The surface that this minibinder covered on CheW, a chemotaxis protein from Halomonas, was a patch of β-strands bearing aromatic side chains, together with an adjoining stretch, mostly loop, that was rich in proline and leucine.

The target sequence was: MPTVALVAFSTGHYRYALEASQVRRLTLHADVERVIRAAALLGLPDNDAPPDRWLTLSDAQGVWQLGVGGSVELIEWPASALYPLPALVKARALAPLCGVAMQGARAELWLLDAERLTGPTAPATDT

The starting binder, 65 residues long, was: SMEEVIEDIYQRLRKDMPYMSKEFSMKLAPIVYATVAFFYPGEDKGEVVDEEWPIILKELKRLYP

All structures and binding outcomes here were computational predictions, not measurements.

In the starting complex, the binder's second helix laid Pro30 against target Ala105, Ile31 against Tyr83 and Met102, Ala34 against Trp110, and Thr35 against Pro86 and Leu88. Binder Phe38 and Phe39 followed, and in the loop beyond them Tyr40 and Glu43 met target Lys90. From the third helix, binder Ile56, Glu59, Leu60 and Leu63 lined the target between Pro84 and Leu88. Each mutant was built on, and compared with, the best design so far, which I call the incumbent.

With Phe38→Met in place, the binder was predicted to underperform the incumbent. The phenyl ring had sat among target Tyr14, Tyr16, Leu94, Leu97 and Trp110, and methionine reached all of these except Leu94. A flexible thioether probably filled this aromatic pocket less well than a flat, rigid ring, and the starting design stayed.

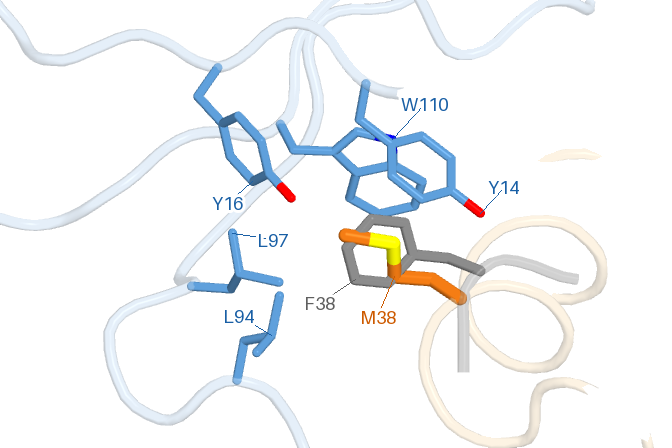
Binder Phe38→Met, with the old side chain in gray, the new one in orange, and target Tyr14, Tyr16, Leu94, Leu97 and Trp110 in blue. Each close-up shows one of several predicted models, with close polar atoms joined by dashes; the discussion ignores those that don't recur across predictions.

When it came to Ala37→Trp, in the second helix, modelled binding got far worse. Alanine had only grazed target Tyr14, and the mutant could not be placed reliably on the target, so there were no new contacts to read. My guess is that an indole was too bulky for this edge of the interface.

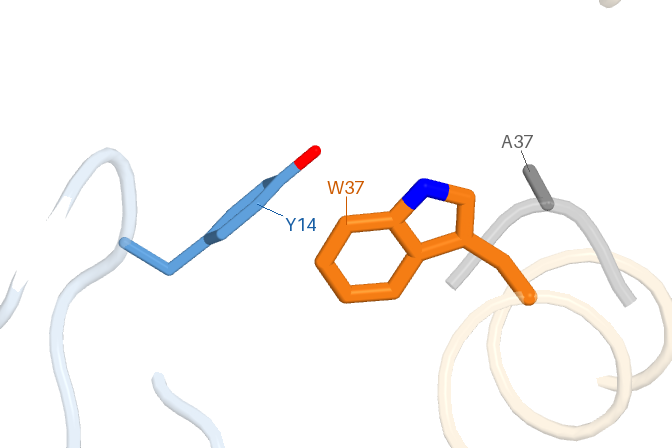
Binder Ala37→Trp beside target Tyr14.

Carrying Phe39→Ile, the binder was expected to engage the target far less readily. Phe39 had rested against target Lys90, Ala91, Leu94 and Leu97, whereas the mutant gave no trustworthy complex. Since isoleucine is also hydrophobic, the loss suggested that this site depended on the reach and shape of the ring.

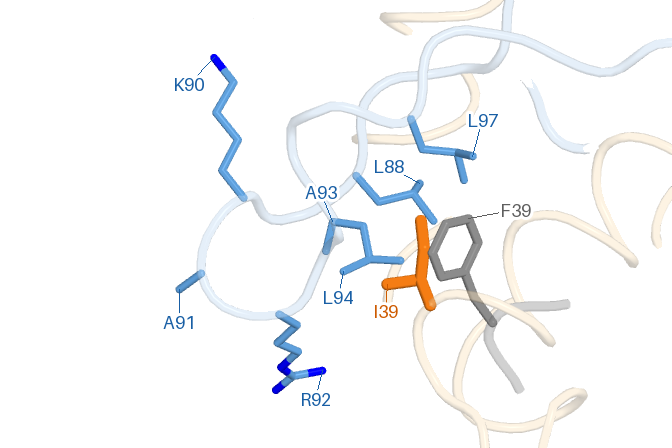
Binder Phe39→Ile among target residues including Lys90, Ala91, Leu94 and Leu97.

When Glu43→Gln was introduced into the incumbent, predicted binding held steady. This loop glutamate had formed a salt bridge with target Lys90, which the neutral amide merely brushed. The ion pair apparently contributed little, as is common where water competes for the charges, and the change was not kept.

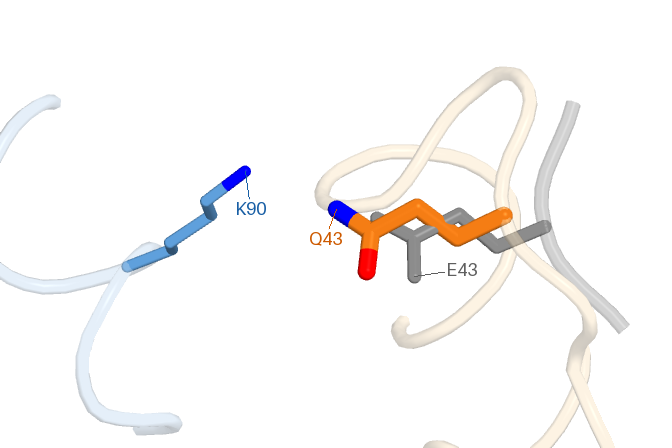
Binder Glu43→Gln near target Lys90.

With Phe39→Asp, the binder fell far short of the incumbent in the prediction. No dependable binding arrangement emerged to replace the ring's contacts with target Lys90, Ala91, Leu94 and Leu97. Like isoleucine, aspartate lacked the large flat surface of the ring, and it would presumably also have paid a penalty for bringing a charge among leucines.

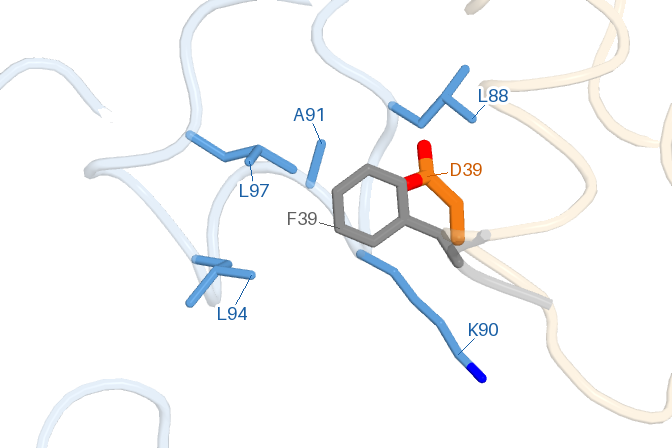
Binder Phe39→Asp, laid onto the earlier design's pose, with target Leu88, Lys90, Ala91, Leu94 and Leu97.

As for Phe38→Tyr, computed binding got better, and this mutant became the incumbent. The ring stayed against target Tyr14, Tyr16, Leu97 and Trp110, giving up Leu94 but adding a hydrogen bond to Tyr16. Methionine had lost Leu94 too, so that contact did not separate the two. Keeping an aromatic ring while offering a hydroxyl to a polar neighbour was a plausible reason for the gain.

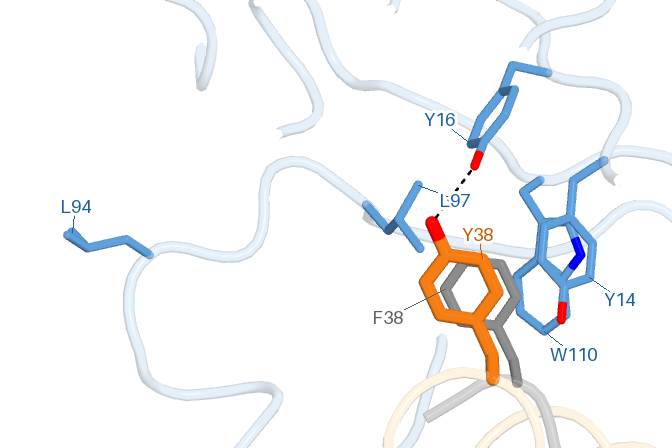
Binder Phe38→Tyr with target Tyr14, Tyr16, Leu94, Leu97 and Trp110.

Given Ile31→Val, the binder was predicted to bind far more readily, and the change was carried forward alongside Tyr38. Both side chains lay against target Tyr83 and Met102, so the contacts did not explain so large an effect. Valine keeps the β-branch and is a carbon smaller, which may have let the second helix settle more comfortably against the strands.

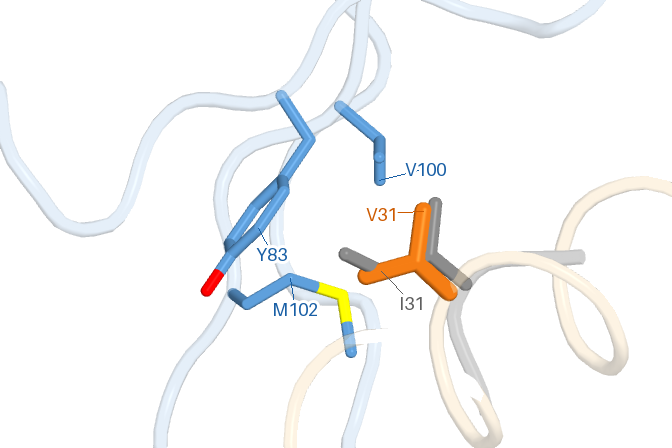
Binder Ile31→Val with target Tyr83, Val100 and Met102.

When Ala37→Lys went into this new incumbent, modelled binding was essentially unchanged. The alanine's glancing contact with target Tyr14 gave way to a lysine with no persistent partner. A flexible, charged chain can swing out into solvent, which might be why it was tolerated where tryptophan was not. Alanine was retained.

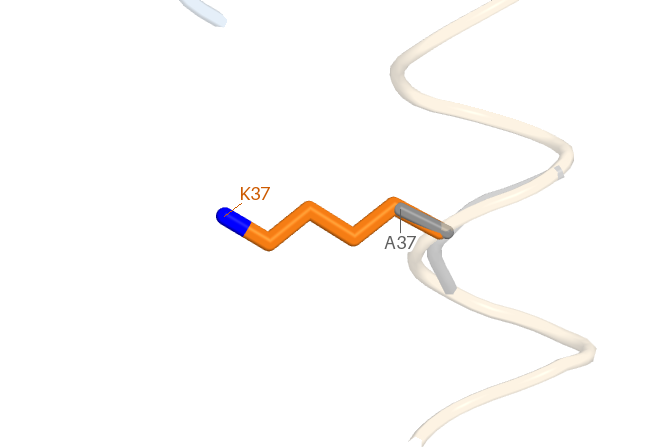
Binder Ala37→Lys, with no target residue close enough to be drawn.

With Phe24→Leu in the second helix, the binder was computed to match the incumbent. Phenylalanine had leaned on target Tyr83, while leucine made no lasting contact. Elsewhere, binder Glu52 gained a hydrogen bond to the backbone of target Val89, and binder Glu43 lost its salt bridge to Lys90. Either these shifts cancelled or the ring had mattered little, and the incumbent stood.

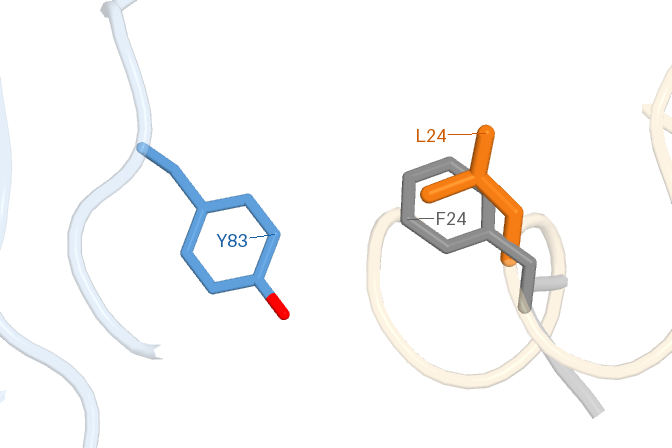
Binder Phe24→Leu near target Tyr83.

In the case of Leu63→Val, in the third helix, predicted binding got worse. Valine still touched target Pro84, as leucine had, and binder Tyr64 even gained contact with that proline and a hydrogen bond to its backbone. The contacts therefore did not account for the decline. Valine's shorter reach or its lower helix propensity could have been responsible.

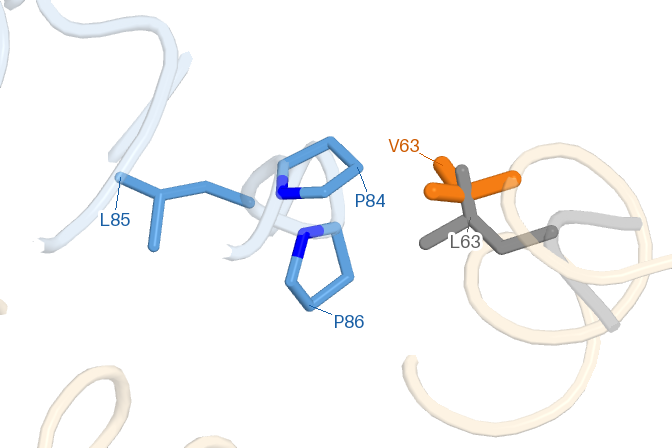
Binder Leu63→Val with target Pro84, Leu85 and Pro86.

Bearing the reversion Tyr38→Phe, the binder was expected to bind much as before. The ring kept target Tyr14, Leu97 and Trp110 but lost Tyr16, hydrogen bond included. Its neighbours also rearranged: binder Phe39 traded target Ala91 for Ala93 and made a backbone hydrogen bond to Arg92, binder Glu43 moved its salt bridge from Lys90 to Arg92, and binder Tyr40 left Lys90. These new contacts may have compensated, or the hydroxyl may have mattered less with Val31 present. Tyr38 stayed, although its advantage seemed to depend on context.

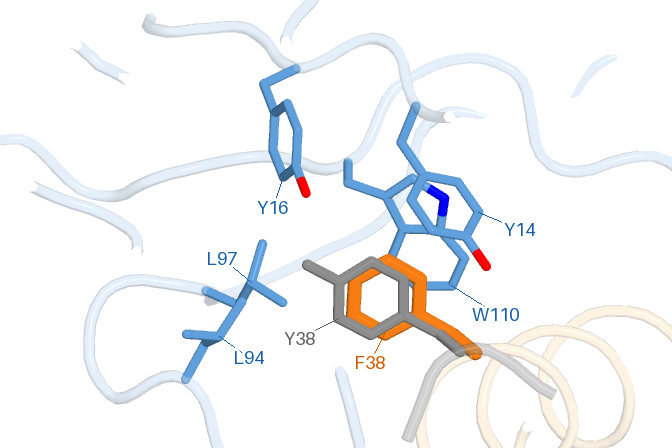
Binder Tyr38→Phe with target Tyr14, Tyr16, Leu94, Leu97 and Trp110.

When Tyr40→Phe was introduced into the binder's loop, computed binding held level. Either ring lay against target Leu88 and Lys90, suggesting that the hydroxyl was dispensable in this background. Binder Glu52 picked up a hydrogen bond to the backbone of target Val89, and binder Ile55 reached the same residue, without any net benefit. Tyrosine was kept.

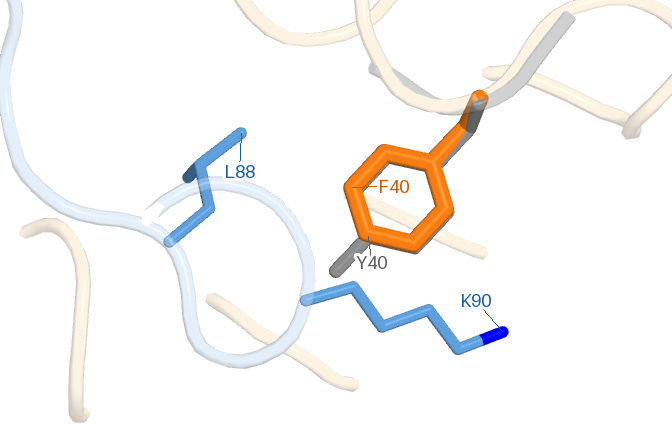
Binder Tyr40→Phe with target Leu88 and Lys90.

With Ala37→Thr in place, the modelled binder was on a par with the incumbent. Threonine found no stable partner, where alanine had just skimmed target Tyr14. Taken with lysine and tryptophan, this marked position 37 as a likely rim site that contributed little and accepted polar side chains, though not a large rigid one.

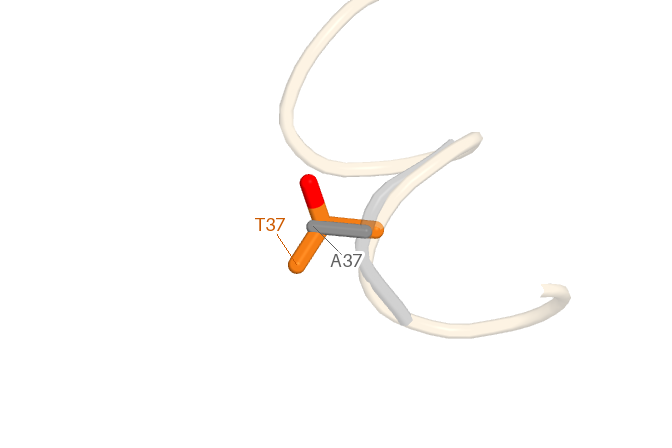
Binder Ala37→Thr, with no target residue near enough to appear.

When it came to Leu28→Trp, in the second helix, predicted binding stayed where it was. Leucine had scarcely reached target Tyr83, whereas the indole spread over Tyr83, Pro84 and Pro86. Binder Glu52 gained target Leu88 and a hydrogen bond to the Val89 backbone, and binder Ile55 gained Ala87. However, binder Phe24 lost Tyr83 and binder Leu60 lost Pro86. The tryptophan seemed largely to take over surface that its neighbours had already covered, and it was not adopted.

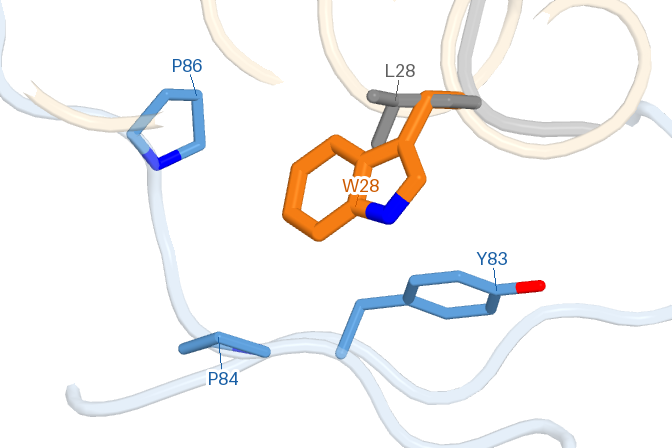
Binder Leu28→Trp with target Tyr83, Pro84 and Pro86.

Carrying Glu59→Ser in the third helix, the binder was predicted to bind more readily, and it became the incumbent. Serine preserved the glutamate's contacts with target Pro86 and Ala87 and added a hydrogen bond to the Ala87 backbone. Further along, binder Val36 met target Leu88, and binder Tyr40 and Glu52 hydrogen-bonded to the backbones of target Lys90 and Val89, respectively, while the salt bridge from binder Glu43 was lost. A small polar residue probably let the target loop lie closer than a long charged one had. The Glu52 bond had also appeared in neutral mutants, so it was unlikely to explain the gain alone.

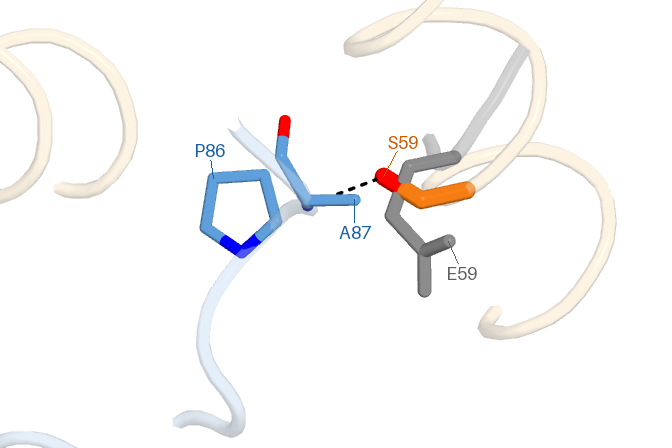
Binder Glu59→Ser with target Pro86 and Ala87.

When Ile56→Trp was put into that incumbent, modelled binding declined. Tryptophan still contacted target Leu88 from the third helix, and binder Phe39 gained Leu85. But binder Val36 came away from Leu88, binder Ile55 came away from Ala87, and the hydrogen bond from binder Glu52 to Val89 disappeared. I read this as a bulky ring wedging the helix away from the target loop. Isoleucine stayed.

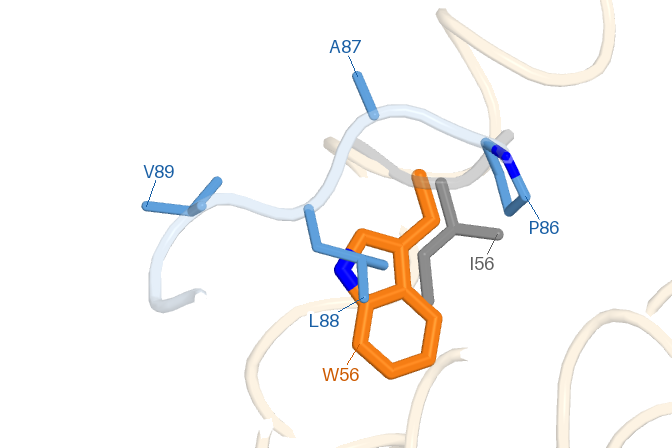
Binder Ile56→Trp with target Pro86, Ala87, Leu88 and Val89.

With Leu28→Phe in place, the binder was predicted to do about as well as the incumbent. The ring turned leucine's marginal touch on target Tyr83 into full contact with Tyr83 and Pro84. Binder Lys27 also gained Tyr83 and binder Tyr64 gained Pro84, but binder Phe24 again lost its hold on Tyr83. As with tryptophan, a larger residue here appeared to redistribute the packing without improving it.

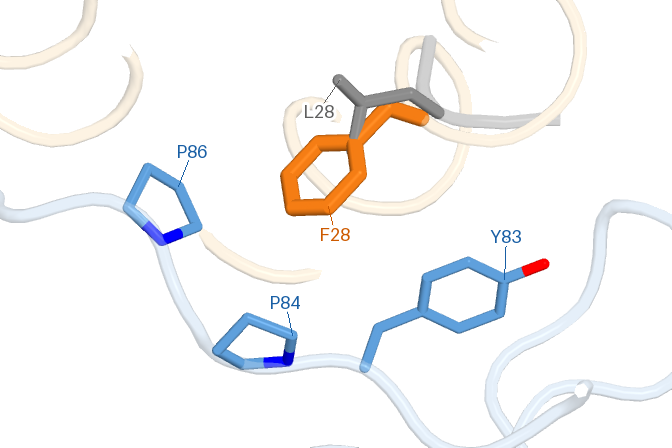
Binder Leu28→Phe with target Tyr83, Pro84 and Pro86.

The best design overall carried Ile31→Val, Phe38→Tyr and Glu59→Ser. Its predicted binding was far better than that of the start, and its interface was modelled with confidence.

Its sequence was: SMEEVIEDIYQRLRKDMPYMSKEFSMKLAPVVYATVAYFYPGEDKGEVVDEEWPIILKSLKRLYP

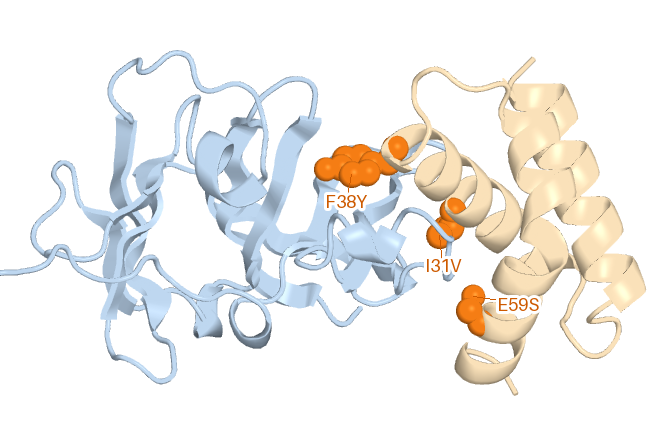
The whole final complex, with the target in pale blue, the binder in pale orange, and the changed binder side chains Val31, Tyr38 and Ser59 as orange spheres.

Taken together, the predictions favored a binder anchored by neighbouring aromatic residues on its second helix. Position 38 did best with a ring among target Tyr14, Tyr16, Leu97 and Trp110, with tyrosine ahead of phenylalanine in one background and level with it in another. Position 39 called for phenylalanine, which in the final model lay against target Leu88, Ala91 and Leu97.

Around that anchor, the predictions favored a close fit of modest side chains: valine at binder position 31 against target Tyr83 and Met102, isoleucine at 56 against Leu88, and leucine at 63 against Pro84. Smaller was not always better, since valine helped at 31 and hurt at 63. Along the target loop, the preferred polar contacts were hydrogen bonds to the backbone, with a small donor such as serine at binder position 59, while the salt bridge to target Lys90 appeared expendable. The changes tried at binder positions 24, 28, 40 and 43 made little difference. The choices to avoid, on these predictions, were non-aromatic residues at 38 or 39, a shorter β-branched residue at 63, and the bulk of tryptophan at 37 or 56.